# Tuning a nanobody against a DUF6984 domain-containing protein

The starting design is a 112-residue nanobody, modelled against several strands and neighboring loops of a DUF6984 domain-containing protein from the Rhizobium/Agrobacterium group.

Target sequence: MTVIWRELTAAERQIIQRLVRHASHGNIPATWDSEHYRAAEIDAFGSIRLRPRDKADLAAGAAARPVASAYFDDKEKPDPYGPLVDIILFEAAGVLCELQICRSDGGAILREIEADGIFLITCYEQHG

Starting nanobody: EVQLVESGGGLVQAGGSLRLSCVASGIDIEFYNIAWYRQPPGNERDWVATIHLEIATYADSVKGRFTVSRDNAKNTLYLQMNSLEPEDTATYYCWDFNRRIWGQGTLVTVSS

Predicted structure:
Amino acid sequence: MTVIWRELTAAERQIIQRLVRHASHGNIPATWDSEHYRAAEIDAFGSIRLRPRDKADLAAGAAARPVASAYFDDKEKPDPYGPLVDIILFEAAGVLCELQICRSDGGAILREIEADGIFLITCYEQHG
Amino acid sequence: EVQLVESGGGLVQAGGSLRLSCVASGIDIEFYNIAWYRQPPGNERDWVATIHLEIATYADSVKGRFTVSRDNAKNTLYLQMNSLEPEDTATYYCWDFNRRIWGQGTLVTVSS
Repeated sequence: MTVIWRELTAAERQIIQRLVRHASHGNIPATWDSEHYRAAEIDAFGSIRLRPRDKADLAAGAAARPVASAYFDDKEKPDPYGPLVDIILFEAAGVLCELQICRSDGGAILREIEADGIFLITCYEQHG
Repeated sequence: EVQLVESGGGLVQAGGSLRLSCVASGIDIEFYNIAWYRQPPGNERDWVATIHLEIATYADSVKGRFTVSRDNAKNTLYLQMNSLEPEDTATYYCWDFNRRIWGQGTLVTVSS
């Protein structure tokens, strides 16, 4: 599979920005600007690999770990007890490396994810 | 590496209850999207339930009868199955959406 690096979409930037603002990870600044990153699509659900513009694909030797997550209800009529879309932001060595998107039942996402519609944004603990 | 090991399956009478366990290693299940699937004899795997952080979601066929939960200290996911019916007979699997890893499965047989 050929990896194609592109600019982030406006939706991707807005989603990541909201997640980063709630994250308290030590190497990611509170005013982080998603325009510093490029995206490569890694599945049909909208998951993307991330890398900084001024670096090659960063492999710092550290395993990727989640830093923040949120949900999105992709159903026309909201139903938080049925399947939801999970959105999880990962970092490695202080650099964002992946935005993972999956529906909780493994099915196709029913409508476009809107940054203003994500909810229950959760920050993961920072390691010392 | 990441491993998921299911247990707790067995033979149970219709109307009975059973609790399945899925012990994870190599990840903290608190932070990952982990699901239960089941494969009835001769059929494809069907989604049953998923838990991530505070949110549990269920297939329509099991809502109100099954409950997914986790014990973070034991790194274990549970599936509490109540009011079991013969059509719940299947091999039950854990699935990690993030690592795309299956457990080995545990067989549940519900007799009428």

All structures, and every judgment of whether a mutation helps or harms binding, are computed rather than measured. Numbering is sequential along each chain and follows no antibody scheme.

The nanobody's CDR2 lies across the strands, with H52 against target Y71, D86 and I88. In CDR1, F31 and Y32 touch target Y124 and F90 respectively. Framework residues Y37 and W47 join F97 of CDR3 around the target's S104 to G106 loop, while binder R100 pairs with target D43.

Every mutation is made in the nanobody. Each design is built on and compared with the current lead, the best so far, and only improvements are carried forward.

## Y58->W

Q: Is Y58->W predicted to raise, lower or preserve binding?

A: It roughly preserves it, so the starting design remains the current lead. Y58 in CDR2 only grazes target Y81, while W58 makes a backbone-to-backbone hydrogen bond with it. That bond uses no side-chain atoms, and the larger ring brings no evident benefit.

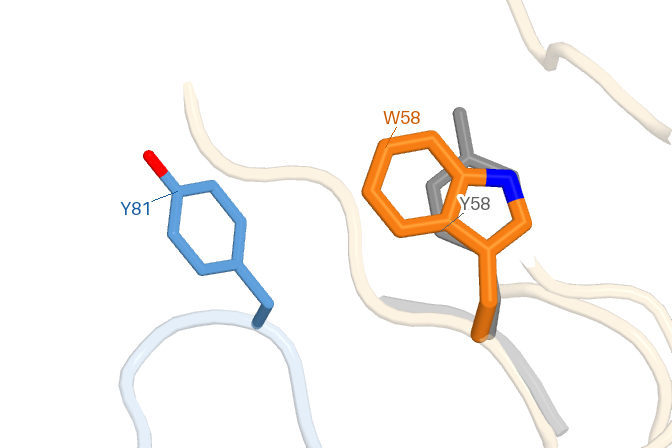
Y58->W beside target Y81, with the old side chain gray, the new one orange and the target blue. Throughout, dashed lines are the polar contacts of just the one model drawn; some don't hold up in repeat predictions, and the text doesn't count them.

## R100->Y

Q: Relative to the current lead, is R100->Y modelled as a tighter or a looser binder?

A: Looser. R100 in CDR3 forms a salt bridge with target D43, and with tyrosine the nanobody cannot be placed reliably. A neutral ring cannot replace arginine's positive charge, which probably explains the loss.

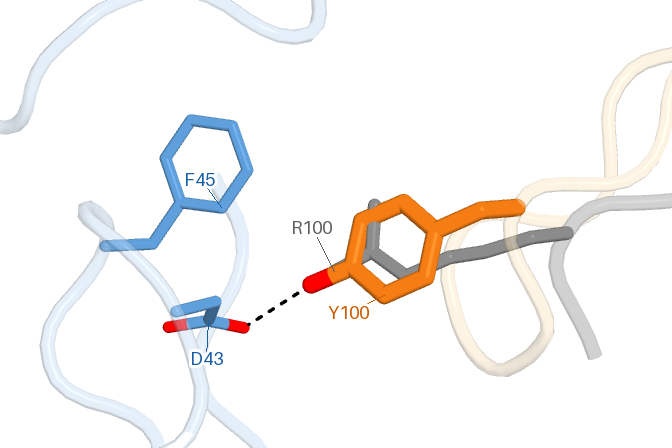
R100->Y near target D43 and F45.

## T50->N and L53->I

Q: Is the design with T50->N and L53->I a stronger predicted binder than the current lead?

A: No, weaker. In CDR2, T50 touches target S104 and hydrogen-bonds to its backbone, while L53 rests on target T122 and Y124. The new design's position is uncertain. Asparagine's longer reach or isoleucine's branch near the backbone could spoil the fit, but their effects cannot be separated.

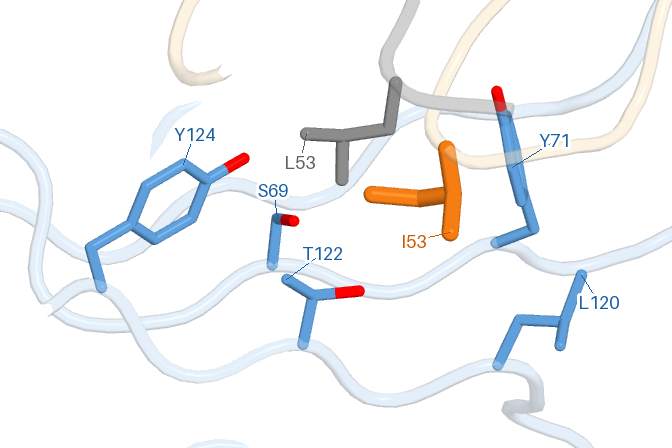
L53->I among target S69, Y71, L120, T122 and Y124.

## Y32->D

Q: Does Y32->D retain, exceed or fall short of the current lead's computed binding?

A: It about retains it, and is not carried forward. Y32 in CDR1 leans on target F90, whereas aspartate finds no lasting partner. This aromatic contact therefore appears dispensable.

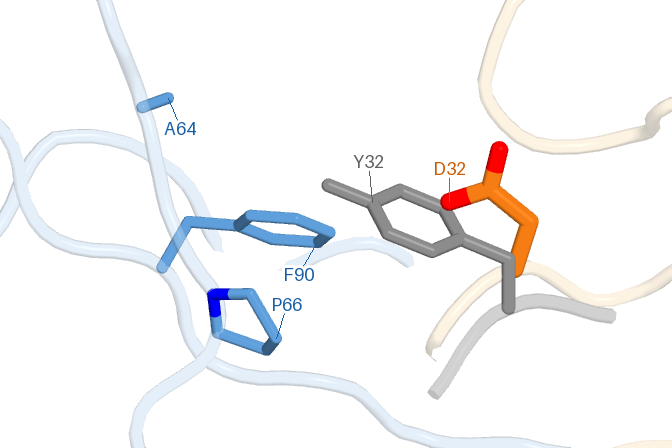
Y32->D near target A64, P66 and F90.

## R100->G

Q: Should I expect R100->G to boost binding?

A: No, expect a decline. Glycine removes the side chain that pairs with target D43, and no dependable arrangement emerges. Since both a bulky and a tiny replacement do worse, the missing charge is the likeliest shared cause.

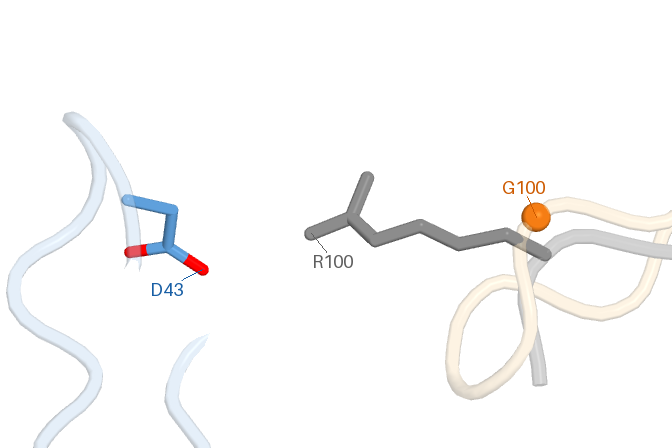
R100->G opposite target D43.

## I55->D

Q: Does I55->D raise, lower or preserve predicted binding?

A: It lowers it. I55 in CDR2 nestles against target Y71 and L120, while the aspartate design has no well-defined placement. A ring and a leucine suit a hydrocarbon partner and probably offer little to repay a carboxylate for shedding its water.

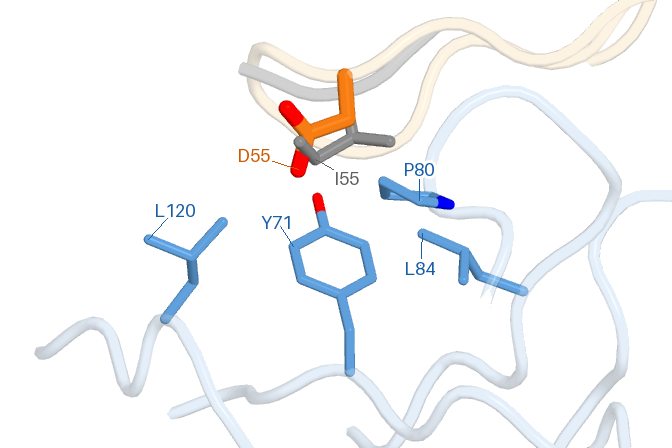
I55->D, laid onto the earlier design's pose, near target Y71, P80, L84 and L120.

## H52->R

Q: Is H52->R expected to bind more tightly or more loosely than the current lead?

A: More tightly, and it becomes the current lead. H52 in CDR2 hydrogen-bonds to target Y71, D86 and Y124. Arginine keeps the Y124 bond, its own backbone's bond to Y71, and the packing against Y71, D86 and I88. It gives up the side-chain bond to Y71, but forms a salt bridge with D86 and adds hydrogen bonds to target S69 and the A70 backbone. Its charge and reach plausibly account for the gain.

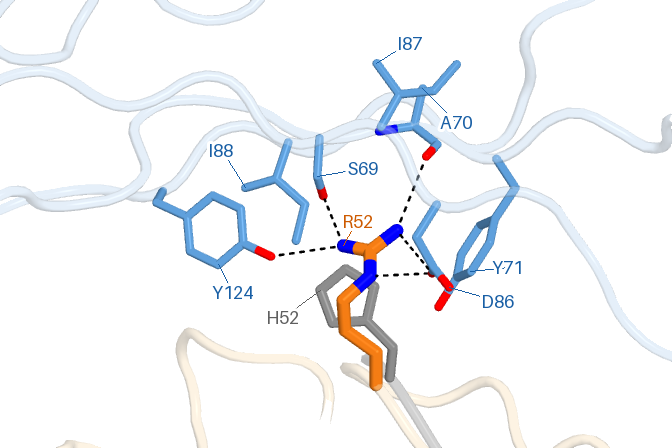
H52->R among target S69, A70, Y71, D86, I88 and Y124.

## Y32->L and F97->L

Q: Do Y32->L and F97->L together make a stronger modelled binder?

A: No, a far weaker one. Y32 touches target F90, and F97 in CDR3 covers target C102, S104 and G106. With two leucines, the complex is no longer predicted with confidence. The earlier tolerance of Y32->D casts suspicion on losing the F97 ring, though this pair does not isolate it.

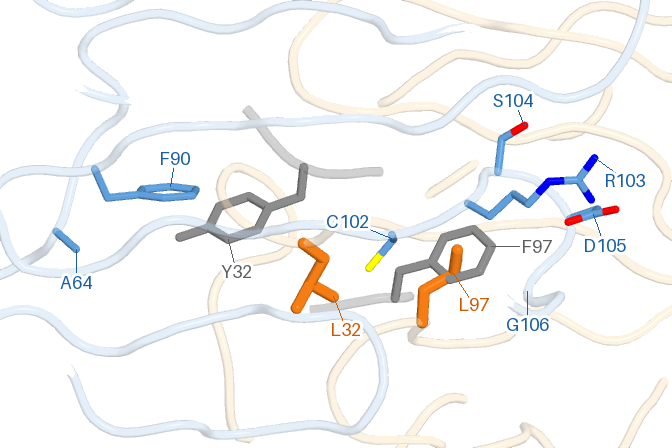
Y32->L and F97->L with target F90, C102, S104 and G106.

## F31->D

Q: Does predicted binding with F31->D match, exceed or fall short of the current lead's?

A: It falls short. F31 in CDR1 now lies against target P66 and Y124, and aspartate leaves the docking uncertain. Proline and tyrosine rings offer largely nonpolar faces, which likely suit phenylalanine better than a short, charged group.

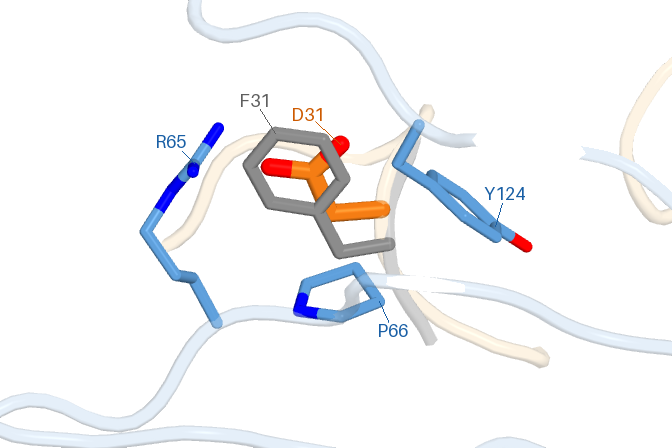
F31->D near target R65, P66 and Y124.

## Y58->L

Q: Is a boost in binding likely from Y58->L?

A: No, a decline is expected. Y58 only brushes target Y81 and G82, and leucine holds no steady contact. Elsewhere, binder T57 loses its packing with target L84, and binder K63 its salt bridge with target D79. Given that tryptophan is tolerated, an aromatic ring here may help position its neighbors.

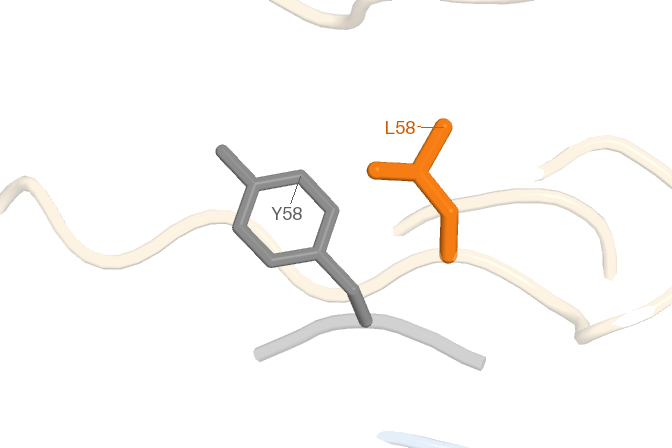
Y58->L, with no target residue close enough to be drawn.

## R52->Q

Q: Is computed binding raised, lowered or preserved by R52->Q?

A: It is lowered sharply. R52 combines a salt bridge to target D86 with hydrogen bonds to target S69, A70 and Y124, while the glutamine design finds no convincing fit. Glutamine can hydrogen-bond, but it is shorter and neutral, and probably cannot sustain that network.

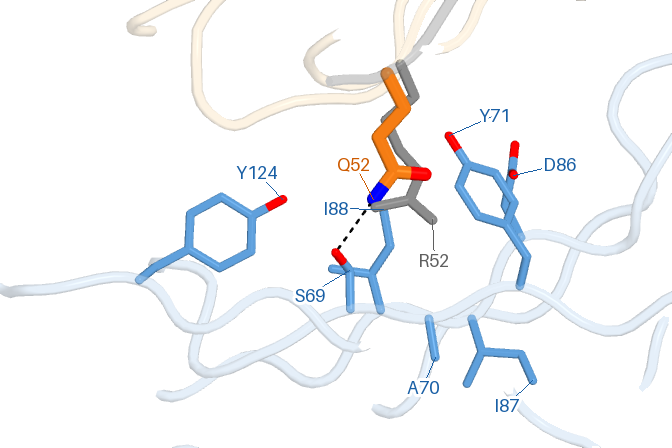
R52->Q among target S69, A70, Y71, D86 and Y124.

## R52->T

Q: Next to the current lead, is R52->T a tighter or a looser predicted binder?

A: Much looser. Arginine spreads across target Y71, D86 and I88, whereas threonine yields no trustworthy complex. This short, branched residue likely leaves the site underfilled, besides giving up the charge.

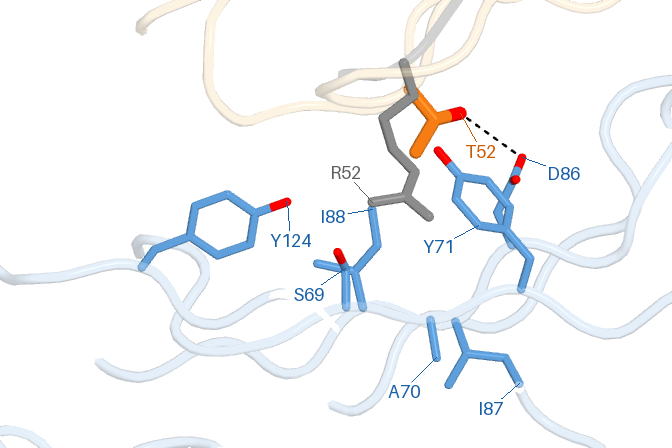
R52->T among target S69, Y71, D86, I88 and Y124.

## N33->S and R52->F

Q: Is the design with N33->S and R52->F predicted to bind more strongly than the current lead?

A: Yes, far more strongly, and both mutations are carried forward. S33 in CDR1 touches and hydrogen-bonds to target D86, as asparagine does. F52 gives up arginine's salt bridge and side-chain hydrogen bonds, but presses against target S69, Y71, D86 and I88 and keeps its backbone bond to Y71.

Binder E54 and I55 gain backbone hydrogen bonds to target Y71, and binder L53 trades contact with target T122 for Y71. The flat ring may let CDR2 settle more snugly, perhaps helped by the smaller serine, but the credit belongs to the pair.

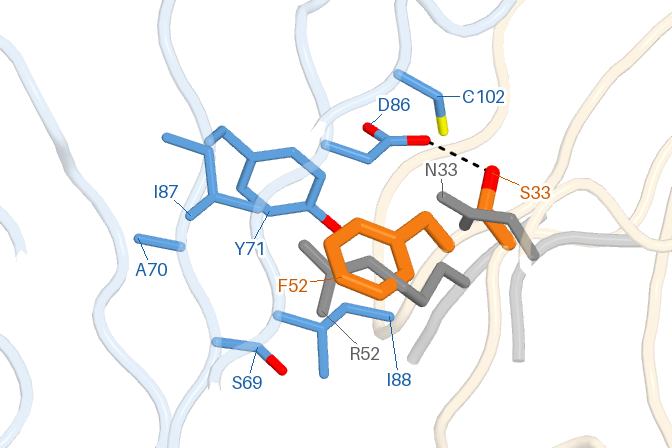
N33->S and R52->F with target S69, Y71, D86, I88 and C102.

## F52->Y

Q: Does F52->Y retain, exceed or fall short of the current lead's modelled binding?

A: It falls far short. F52 fits among target S69, Y71, D86 and I88, yet one added hydroxyl leaves the nanobody without a reliable position. The site may lack room for that group, or a suitably placed hydrogen-bond partner.

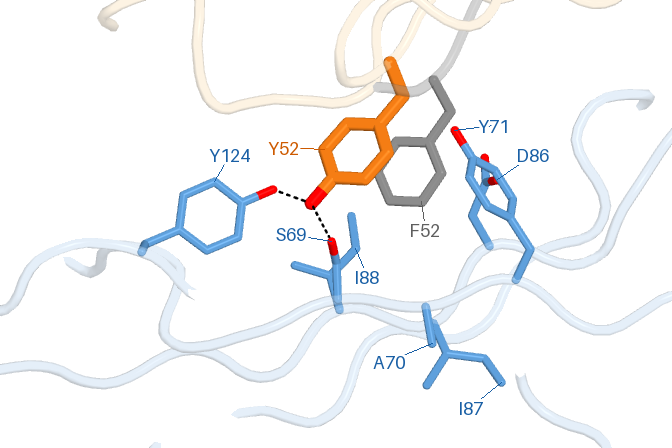
F52->Y among target S69, Y71, D86, I88 and Y124.

## F97->V

Q: Should I expect better binding from F97->V?

A: No, expect it to weaken. F97 spans target C102, S104 and G106, while valine reaches only C102. Being hydrophobic is apparently not enough here, and the side chain also needs the breadth to cover the loop.

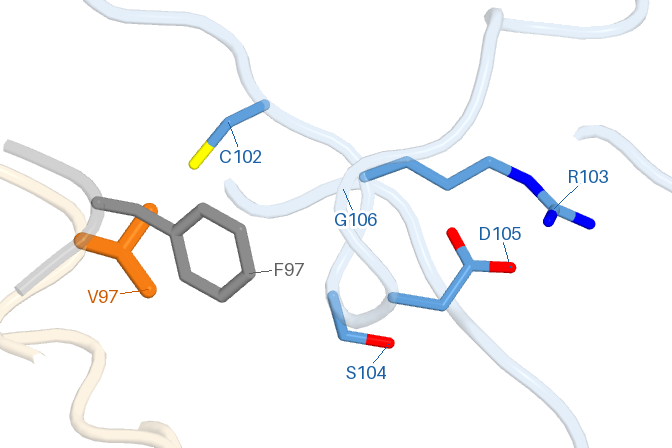
F97->V beside target C102 through G106.

## F52->H

Q: Is F52->H expected to raise, lower or preserve binding?

A: It should lower it greatly. Histidine keeps the backbone bond to target Y71 and the packing with Y71, D86 and I88, and even hydrogen-bonds to D86. However, it loses contact with target S69, and binder L53 shifts from target Y71 back to T122. With S33 unchanged, this comparison shows that phenylalanine itself matters, probably because a close nonpolar fit outweighs the extra hydrogen bond.

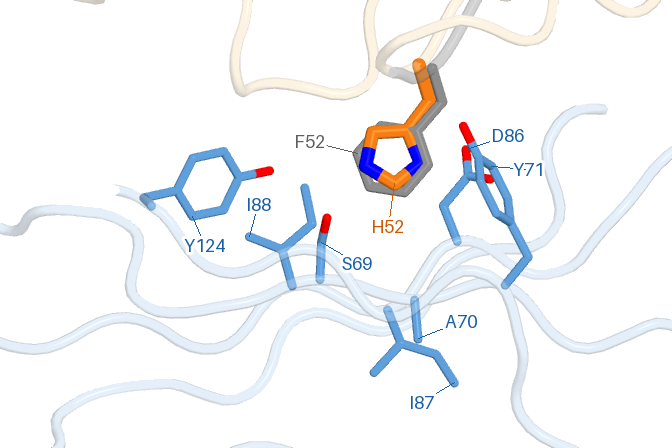
F52->H among target S69, Y71, D86, I88 and Y124.

## T50->A

Q: Does T50->A give a tighter or a looser binder in the prediction?

A: Neither; computed affinity about matches the current lead, which keeps T50. Alanine still touches target S104 but cannot hydrogen-bond to its backbone, and binder N98 loses its packing with target Q100. Neither contact seems essential, so losing this hydrogen bond alone is unlikely to explain the earlier result for T50->N with L53->I.

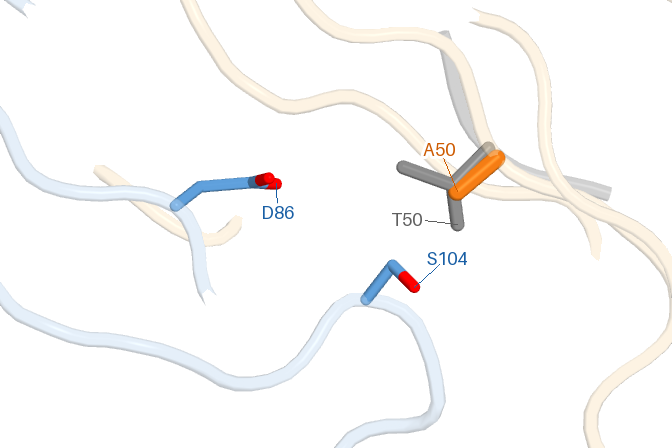
T50->A near target D86 and S104.

## T57->S

Q: Is T57->S a stronger computed binder than the current lead?

A: No, weaker. T57 in CDR2 hydrogen-bonds to target S104 and sits against target G82 and P83. Serine keeps the bond but loses the packing, which suggests that threonine's methyl group usefully fills space along this loop.

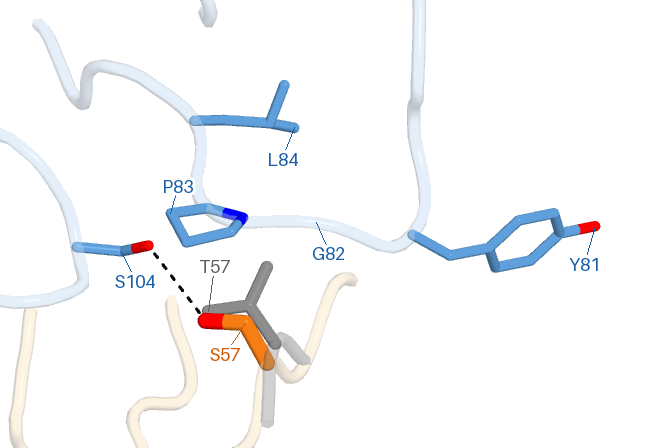
T57->S with target Y81, G82, P83, L84 and S104.

## N98->S

Q: Is N98->S predicted to retain, exceed or fall short of the current lead's binding?

A: It exceeds it, and is carried forward. N98 in CDR3 both touches and hydrogen-bonds to target Q100, while serine keeps only the hydrogen bond. The contacts do not explain the gain, though a smaller side chain might make that bond with less strain.

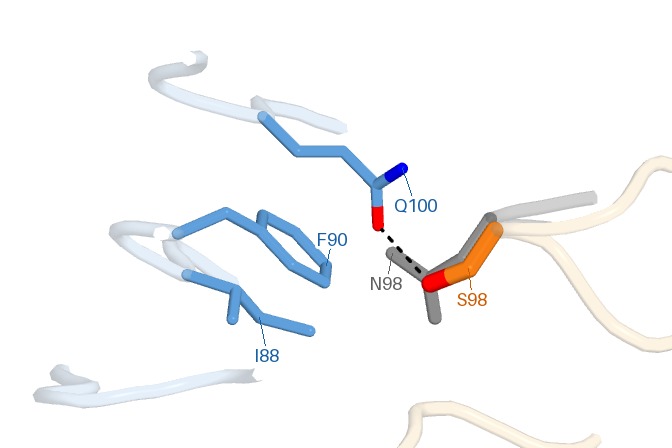
N98->S near target I88, F90 and Q100.

## The resulting nanobody

The best design overall carries N33->S, H52->F and N98->S relative to the start. It is predicted to bind far better, with a confidently modelled interface.

Final sequence: EVQLVESGGGLVQAGGSLRLSCVASGIDIEFYSIAWYRQPPGNERDWVATIFLEIATYADSVKGRFTVSRDNAKNTLYLQMNSLEPEDTATYYCWDFSRRIWGQGTLVTVSS

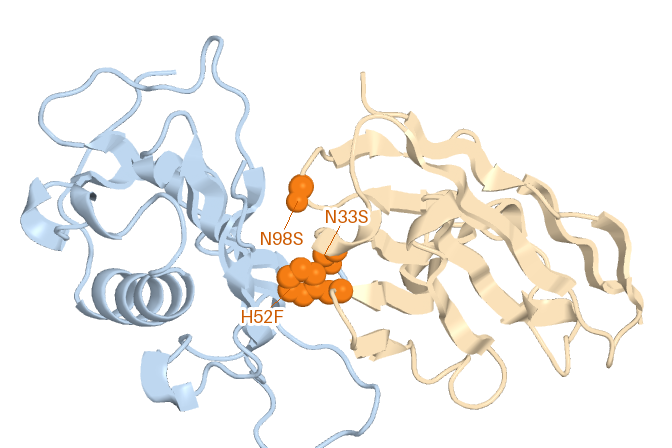
The whole final complex, with the target pale blue, the binder pale orange and the side chains that differ from the start as orange spheres.

## What this target wants from a binder

Above all, the predictions favor phenylalanine at binder position 52, against target S69, Y71, D86 and I88, with the CDR2 backbone hydrogen-bonded to Y71. Binder S33 accompanies it, though its separate contribution is unknown. Arginine at 52 improves on the starting histidine, while glutamine, threonine, tyrosine and a return to histidine are all best avoided.

Around that center, the predictions favor nonpolar cover: binder F31 on target Y124, I55 on target Y71 and L120, and the broad F97 ring over target C102, S104 and G106. Avoid aspartate at 31 or 55, and be wary of shrinking 97. Along the target's Y81 to L84 loop, they prefer threonine to serine at binder 57 and an aromatic ring to leucine at 58.

The favored polar partners are arginine at binder 100, facing target D43, and a small serine at 98, bonded to target Q100. Binder position 32 tolerates aspartate and 50 tolerates alanine. Framework Y37 and W47 hydrogen-bond to the backbone of the target's S104 loop in both the starting and final models, but their importance is untested.